Q: The target is a FeoA-like domain-containing protein from Desulfobulbales, of a family associated with ferrous iron transport.

Its sequence, possibly just one domain, is: MHCCCGTERKGTGLSSSFPLAFAGEGEKVKIVFFRGGAVMRERLLSMGICPEDEIVIVQKHDGGAVLVAREGNRVALGGGMAHKINVIRC

The starting design, an 88-residue minibinder, is: SMEEELFALLPEYLRRGFSKLSPTAQKIAVELLEKASIPGEFFELLLDRSNKAEDEGDAETVAAAEALLAAFSRFHTKVIKPAYEAAQ

In silico complex, binder last:
């Protein structure tokens, strides 16, 4: 298992995690865990949004909604989801 | 502290978005403003309330919490983040 920078170690990344809704445009981040309940988690997984995925914030909208790119595909995440996806910076 | 000073600004910021808040969202906001002392605590309490509402299937409260999370995100972007950047 590798960190989002393509190197090495498991570690302390969870201590620096923060909500995706607070990430800046252009940032590359890695998804570390979800804070929502089972319904939210199933919804995110059905959209192809998984822990360990590396994504780039393409656009932010007022209120925390984001458009992200994952492997060239764009996914729109509403504020209700983006506040409950915890990420680390790459 | 800076966190307490920033938190003192949150009630007016939420009031500016009053027309967008349902009566349910307004009640939750007042409740959480009374419980929290800093912006991070307000955010965490709001997430907890949102998760509880989802687990209970309470769609009205889920929608209210989402509206408040959106308002808090605007406050974070326009007030909290710049304040921390200016303090560096």
């Amino acid at each position: 298992m590798h960190c989002c920078c393509g190197t090495e170690r498991k570690g302390t990344g969870l201590s620096s995690s923060f909500p995706l809704a607070f990430a800046g445009e252009g940032e590359k981040v890695k998804i570390v865990f979800f804070r929502g309940g089972a319904v939210m988690r199933e919804r995110l997984l059905s959209m192809g949004i998984c822990p360990e995925d590396e994504i780039v914030i393409v656009q932010k909208h007022d209120g925390g909604a984001v458009l992200v790119a994952r492997e060239g595909n764009r996914v729109a995440l509403g504020g209700g989801m983006a506040h409950k996806i915890n990420v680390i910076r790459c | 502290s800076m966190e307490e000073e920033l938190f003192a600004l949150l009630p007016e910021y939420l009031r500016r978005g009053f027309s967008k808040l349902s009566p349910t969202a307004q009640k939750i906001a007042v409740e959480l403003l009374e419980k929290a002392s800093i912006p991070g605590e307000f955010f965490e309490l709001l997430l907890d309330r949102s998760n509880k509402a989802e687990d209970e299937g309470d769609a009205e409260t889920v929608a209210a919490a989402e509206a408040l999370l959106a308002a808090f995100s605007r406050f974070h972007t326009k007030v909290i983040k710049p304040a921390y950047e200016a303090a560096q």

Where is the site?

A: It spans the target's Pro19, Ala21 and Phe22, much of Arg35 to Arg43, the region from Lys60 to Gly64, and a helix bearing Gly80, His83 and Lys84. All structures and binding effects here are computed predictions, not experimental findings.

Q: Each candidate is compared with the best design so far, the template. The first changes are L47E and H76M. Binder Leu47, in helix 3, rests against target Arg35 and Lys84, and His76, in helix 4, against target Phe22. Gain, loss or neutral?

A: A large predicted loss, with no reliable placement of the binder. Glutamate may be a poor substitute for leucine's nonpolar packing, but either change could be responsible.

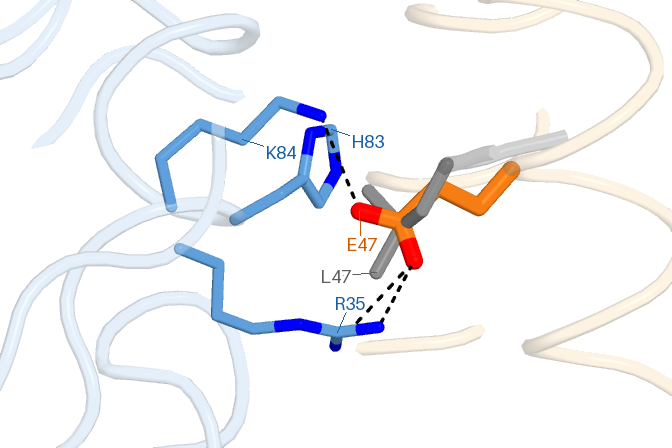
L47E, with the old side chain gray, the new one orange, and target Arg35, His83 and Lys84 blue. The close-ups each come from a single predicted structure, whose polar contacts are dashed; a bond that most other predictions lack is treated as absent in the text.

Q: Binder Glu44, in helix 3, forms a salt bridge with target Arg35. How does E44R alter recognition?

A: Predicted recognition worsens greatly, and no convincing complex emerges. Reversing the charge probably turns attraction to Arg35 into repulsion.

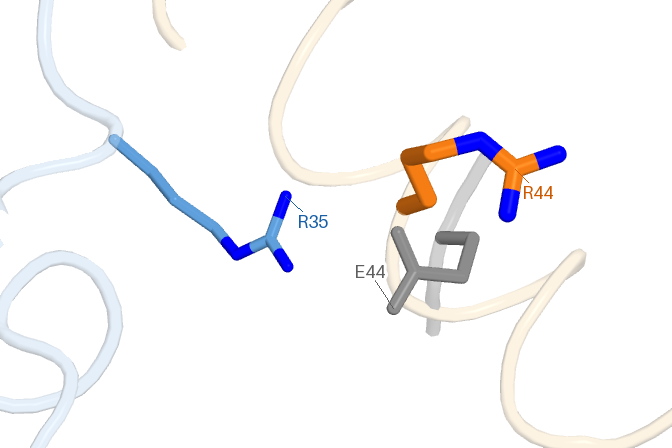
E44R beside target Arg35.

Q: Binder Asn51, in helix 3, hydrogen-bonds to the target's Lys84 and Arg35 backbone, while Phe72, in helix 4, touches target Phe22. Is binding better with N51R and F72W?

A: No, it is predicted to be far worse, and the binder's position is uncertain. Arginine may be repelled by its positive neighbours, or tryptophan may be too bulky; their effects cannot be separated.

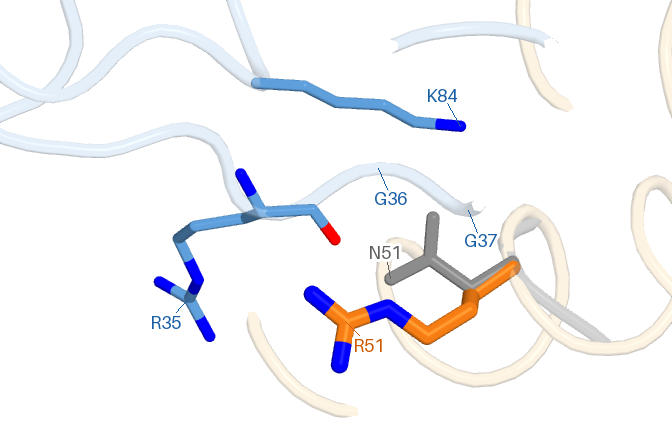
N51R laid onto the earlier design's pose, near target Arg35, Gly36 and Lys84.

Q: Binder Glu54, in helix 3, makes a salt bridge to target Lys84, and Arg74, in helix 4, lies against target Asp62. Is E54D with R74K a gain, a loss or neutral?

A: A predicted loss. Asp54 touches target Val39 instead of bridging to Lys84, and Lys74 only grazes Asp62. Both changes preserve charge, so reduced reach at either position is a plausible cause.

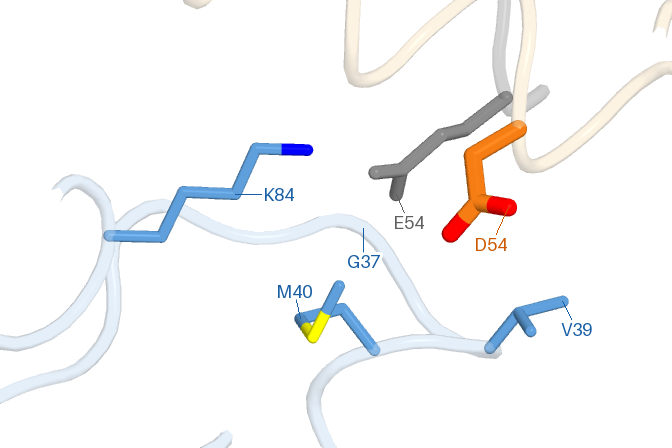
E54D with target Gly37, Val39, Met40 and Lys84.

Q: In helix 4, binder Ser73 touches target Gly63 and hydrogen-bonds to target His83, while His76 meets target Phe22. What do S73H and H76Y do to recognition?

A: Predicted recognition improves, and this becomes the template. His73 hydrogen-bonds to the backbones of target Ala21 and Gly64, nestling among them, Phe22, Gly63 and His83. Tyr76 keeps the Phe22 contact, though binder Leu47 leaves target Arg35. Histidine seems to fill space that serine cannot, but both changes may contribute.

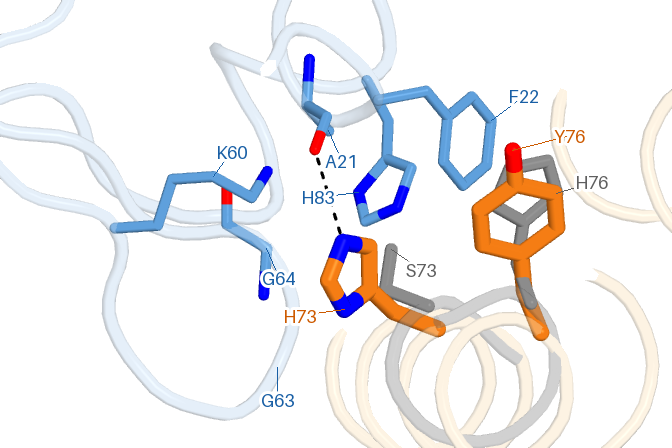
S73H and H76Y among target Ala21, Phe22, Gly63, Gly64 and His83.

Q: Binder Ser50, in helix 3, hydrogen-bonds to target Lys84. Does S50Y make binding better?

A: No, modelled binding is worse. Tyr50 leans on target Gly80 and Lys84 without that hydrogen bond. Binder Leu47 trades target Lys84 for Arg35, and binder Ala70 loses target Gly63. The added bulk apparently fails to repay the lost polar contact.

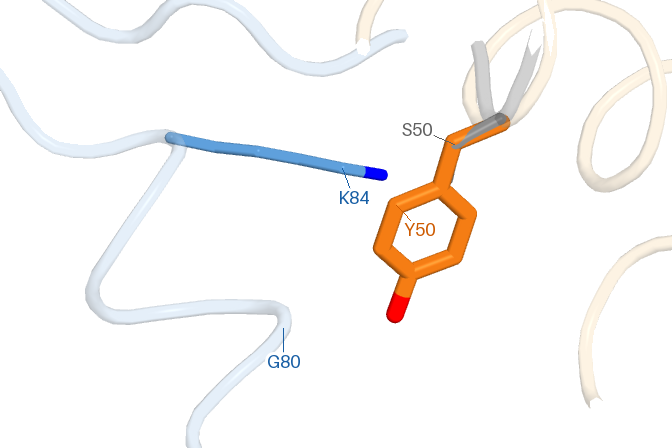
S50Y next to target Gly80 and Lys84.

Q: Binder Tyr76 sits against target Phe22. Does Y76F count as a gain, a loss or neutral?

A: Neutral in the prediction, so the template keeps tyrosine. Phe76 makes the same contact, suggesting that the hydroxyl adds little.

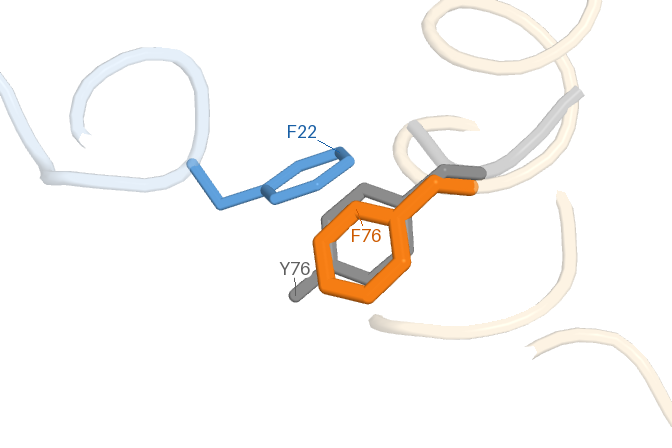
Y76F beside target Phe22.

Q: Binder Asp55, in helix 3, only brushes target Gly37 and Ala38. How does D55L affect recognition?

A: Computed recognition worsens sharply. Leu55 finds no lasting partner, the binder shifts, and its Asn51 loses contact with target Gly36. Leucine may be unwelcome at a polar edge, though aspartate's faint contacts hardly explain so large an effect.

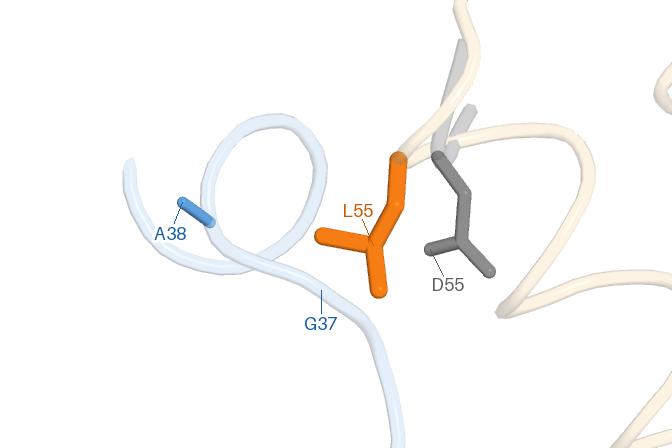
D55L near target Gly37 and Ala38.

Q: Binder His73 links the backbones of target Ala21 and Gly64. Does the design bind better with H73Y?

A: No, expected binding is far worse. Tyr73 hydrogen-bonds to target Lys60 and still touches Phe22, Gly63 and Gly64, but loses the backbone bonds and the His83 contact. Its larger ring lacks histidine's nitrogens, which likely suit this spot.

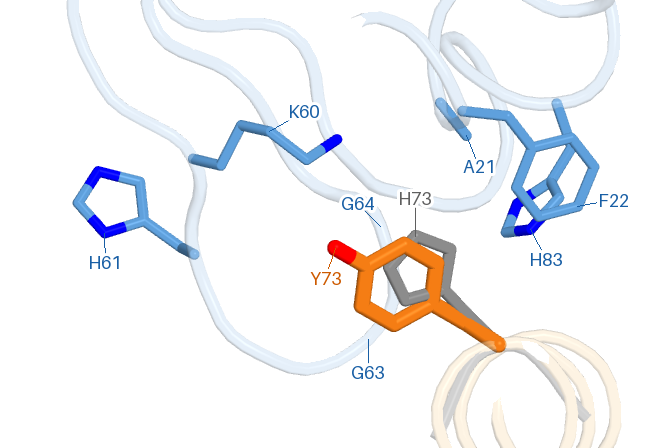
H73Y among target Ala21, Phe22, Lys60, Gly64 and His83.

Q: Binder Phe43, in helix 3, nestles against target Pro19, Phe22 and His83. Is F43D a gain, a loss or neutral?

A: A large predicted loss, leaving no dependable bound arrangement. A small, charged aspartate probably cannot cover these rings and is costly to pull out of water.

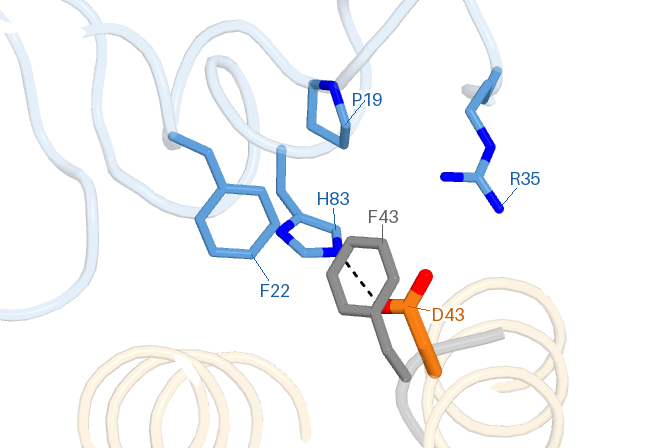
F43D with target Pro19, Phe22, Arg35 and His83.

Q: Back at binder His73, with its bonds to target Ala21 and Gly64, how does H73Q alter recognition?

A: Predicted recognition is much worse. Gln73 keeps the Ala21 backbone bond and touches target Phe22 and Gly64, but loses the Gly64 bond and the Gly63 and His83 contacts. Binder Arg74 also parts from target Asp62. A flexible amide seems to replace only part of what the ring supplies.

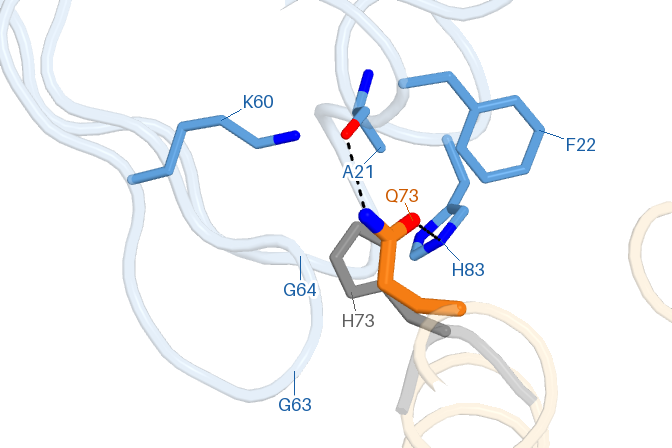
H73Q among target Ala21, Phe22, Gly63, Gly64 and His83.

Q: Binder Leu69, in helix 4, lies against target His83. Is binding better with L69R?

A: No, it is predicted to be far worse, with no trustworthy docking position. A long, charged side chain probably fits poorly where compact, nonpolar leucine sits.

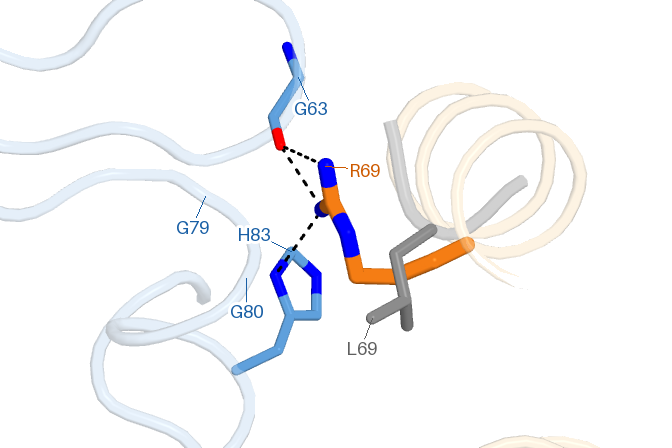
L69R near target Gly63, Gly79, Gly80 and His83.

Q: And D55S, where binder Asp55 skims target Gly37 and Ala38: gain, loss or neutral?

A: Predicted to be neutral, so aspartate stays. Ser55 has no persistent target contact either. This suggests that leucine's penalty comes from its bulk or hydrophobicity rather than the missing charge.

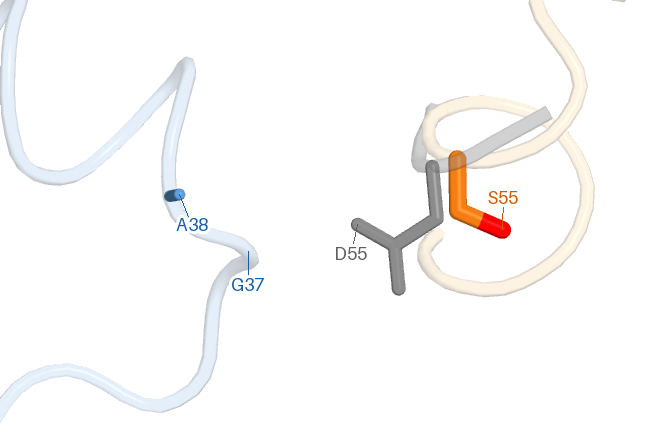
D55S near target Gly37 and Ala38.

Q: Binder Asn51 touches the target's Gly36 and hydrogen-bonds to its Lys84 and Arg35 backbone. What does N51D do to recognition?

A: Modelled recognition improves, and the change joins the template. Asp51 forms salt bridges with both Arg35 and Lys84, and binder Leu47 regains its Arg35 contact. Aspartate keeps nearly the same shape while adding a charge that likely complements these positive neighbours.

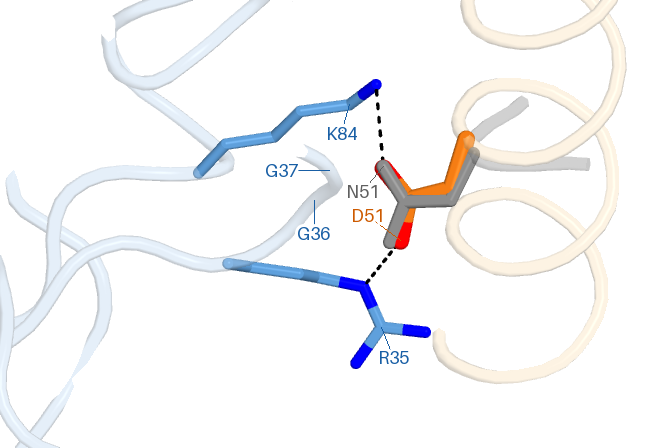
N51D with target Arg35, Gly36, Gly37 and Lys84.

Q: Binder Arg16, in helix 1, has no sustained contact with the target. Does R16K improve binding?

A: No, predicted binding is about the same, and the template keeps arginine. Lys16 also has no regular target partner, so a swap preserving charge presumably matters little here.

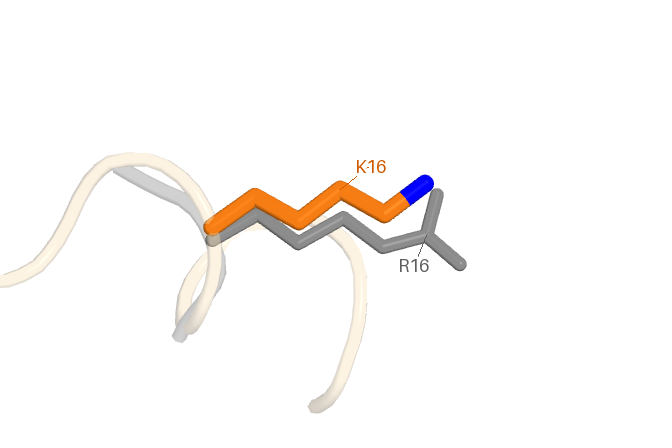
R16K, with no target residue close enough to draw.

Q: Binder Asp51 bridges target Arg35 and Lys84. Is D51Q a gain, a loss or neutral?

A: A large computed loss. Gln51 merely touches target Gly36, and the salt bridges disappear. Losing the charge probably hurts, and extra length may too, since glutamine also misses the hydrogen bonds that asparagine makes.

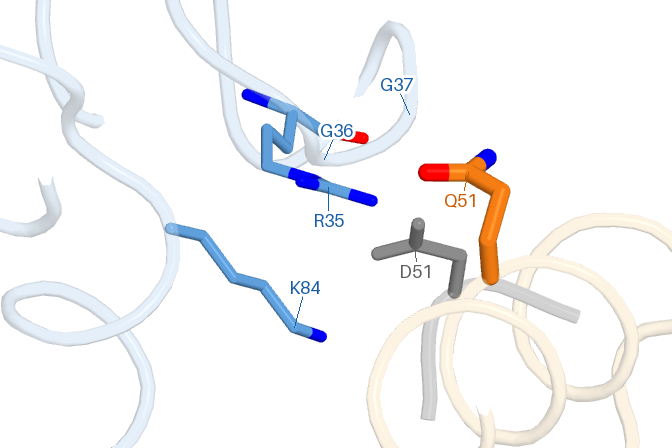
D51Q with target Arg35, Gly36, Gly37 and Lys84.

Q: In the template carrying Asp51, binder His73 still bonds to target Ala21 and Gly64. How does H73Q affect recognition here?

A: Predicted recognition again worsens greatly. Gln73 retains only the Ala21 bond and contact with target Phe22. The binder shifts: its Leu47 leaves target Arg35 and Lys84, and its Asp48 loses a salt bridge to Arg35. New contacts, from binder Ile38 to target Thr12 and binder Phe72 to target Leu14 and Phe22, do not compensate. Histidine may help hold the whole interface in register.

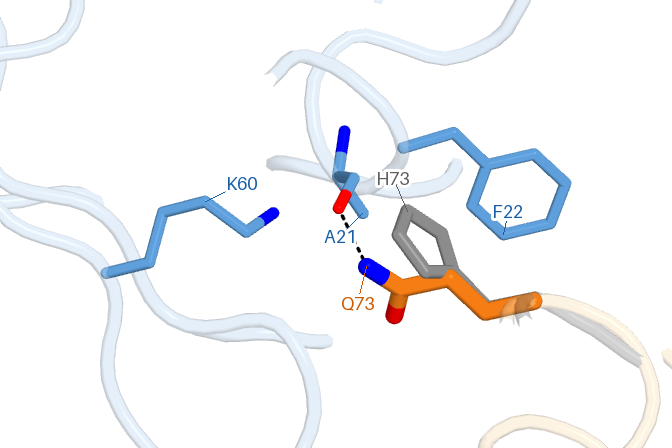
H73Q with the old binder laid onto the new pose, near target Ala21, Phe22 and Lys60.

Q: Binder Phe43 contacts target Pro19, Phe22 and His83. Is binding better with F43Y?

A: Yes, predicted binding is better, making this the template. Tyr43 keeps those contacts and adds a hydrogen bond to His83, a likely source of the gain. Elsewhere, binder Glu54 gains a salt bridge to target Arg43, while binder Asp51 and Phe72 settle against target Lys84 and Phe22, respectively.

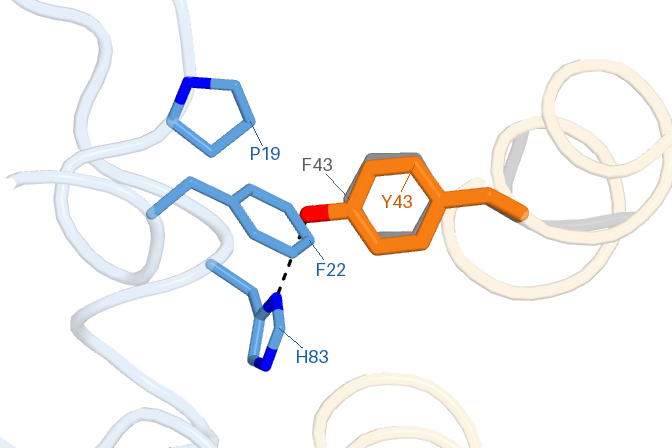
F43Y with target Pro19, Phe22 and His83.

Q: Which design is best overall?

A: The one carrying F43Y, N51D, S73H and H76Y. Its predicted binding is far better than the starting design's, and its interface is modelled with confidence.

Its sequence is: SMEEELFALLPEYLRRGFSKLSPTAQKIAVELLEKASIPGEFYELLLDRSDKAEDEGDAETVAAAEALLAAFHRFYTKVIKPAYEAAQ

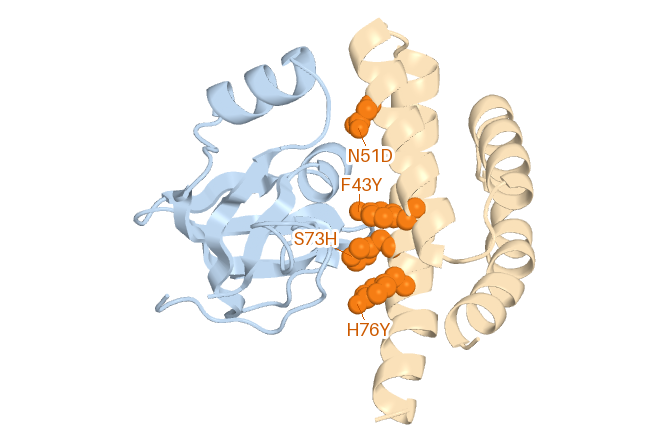
The final complex, with the target pale blue, the binder pale orange, and side chains that differ from the start as orange spheres.

Q: What does this target want from a binder?

A: The predictions favor rings and nonpolar packing around target Phe22 and His83, supplied by binder helices 3 and 4. Binder position 43 prefers an aromatic ring, with tyrosine adding a hydrogen bond. Position 73 does best with histidine, which reaches the target backbone at Ala21 and Gly64. Leucine suits 69, and either tyrosine or phenylalanine serves at 76.

Around target Arg35, Arg43 and Lys84, they favor acidic side chains of suitable length: the binder's Glu44, Asp48, Asp51 and Glu54, supported by nonpolar Leu47 and small, polar Ser50. Support is firmest at 44, 50 and 51, since 48 is never varied and 47 and 54, like 72 and 74, change only in pairs.

They disfavor arginine at 44 or 69, aspartate at 43, tyrosine at 50, glutamine at 51, leucine at 55, and tyrosine or glutamine at 73. Overall, they reward adding polar bonds while preserving the packing that a side chain already provides.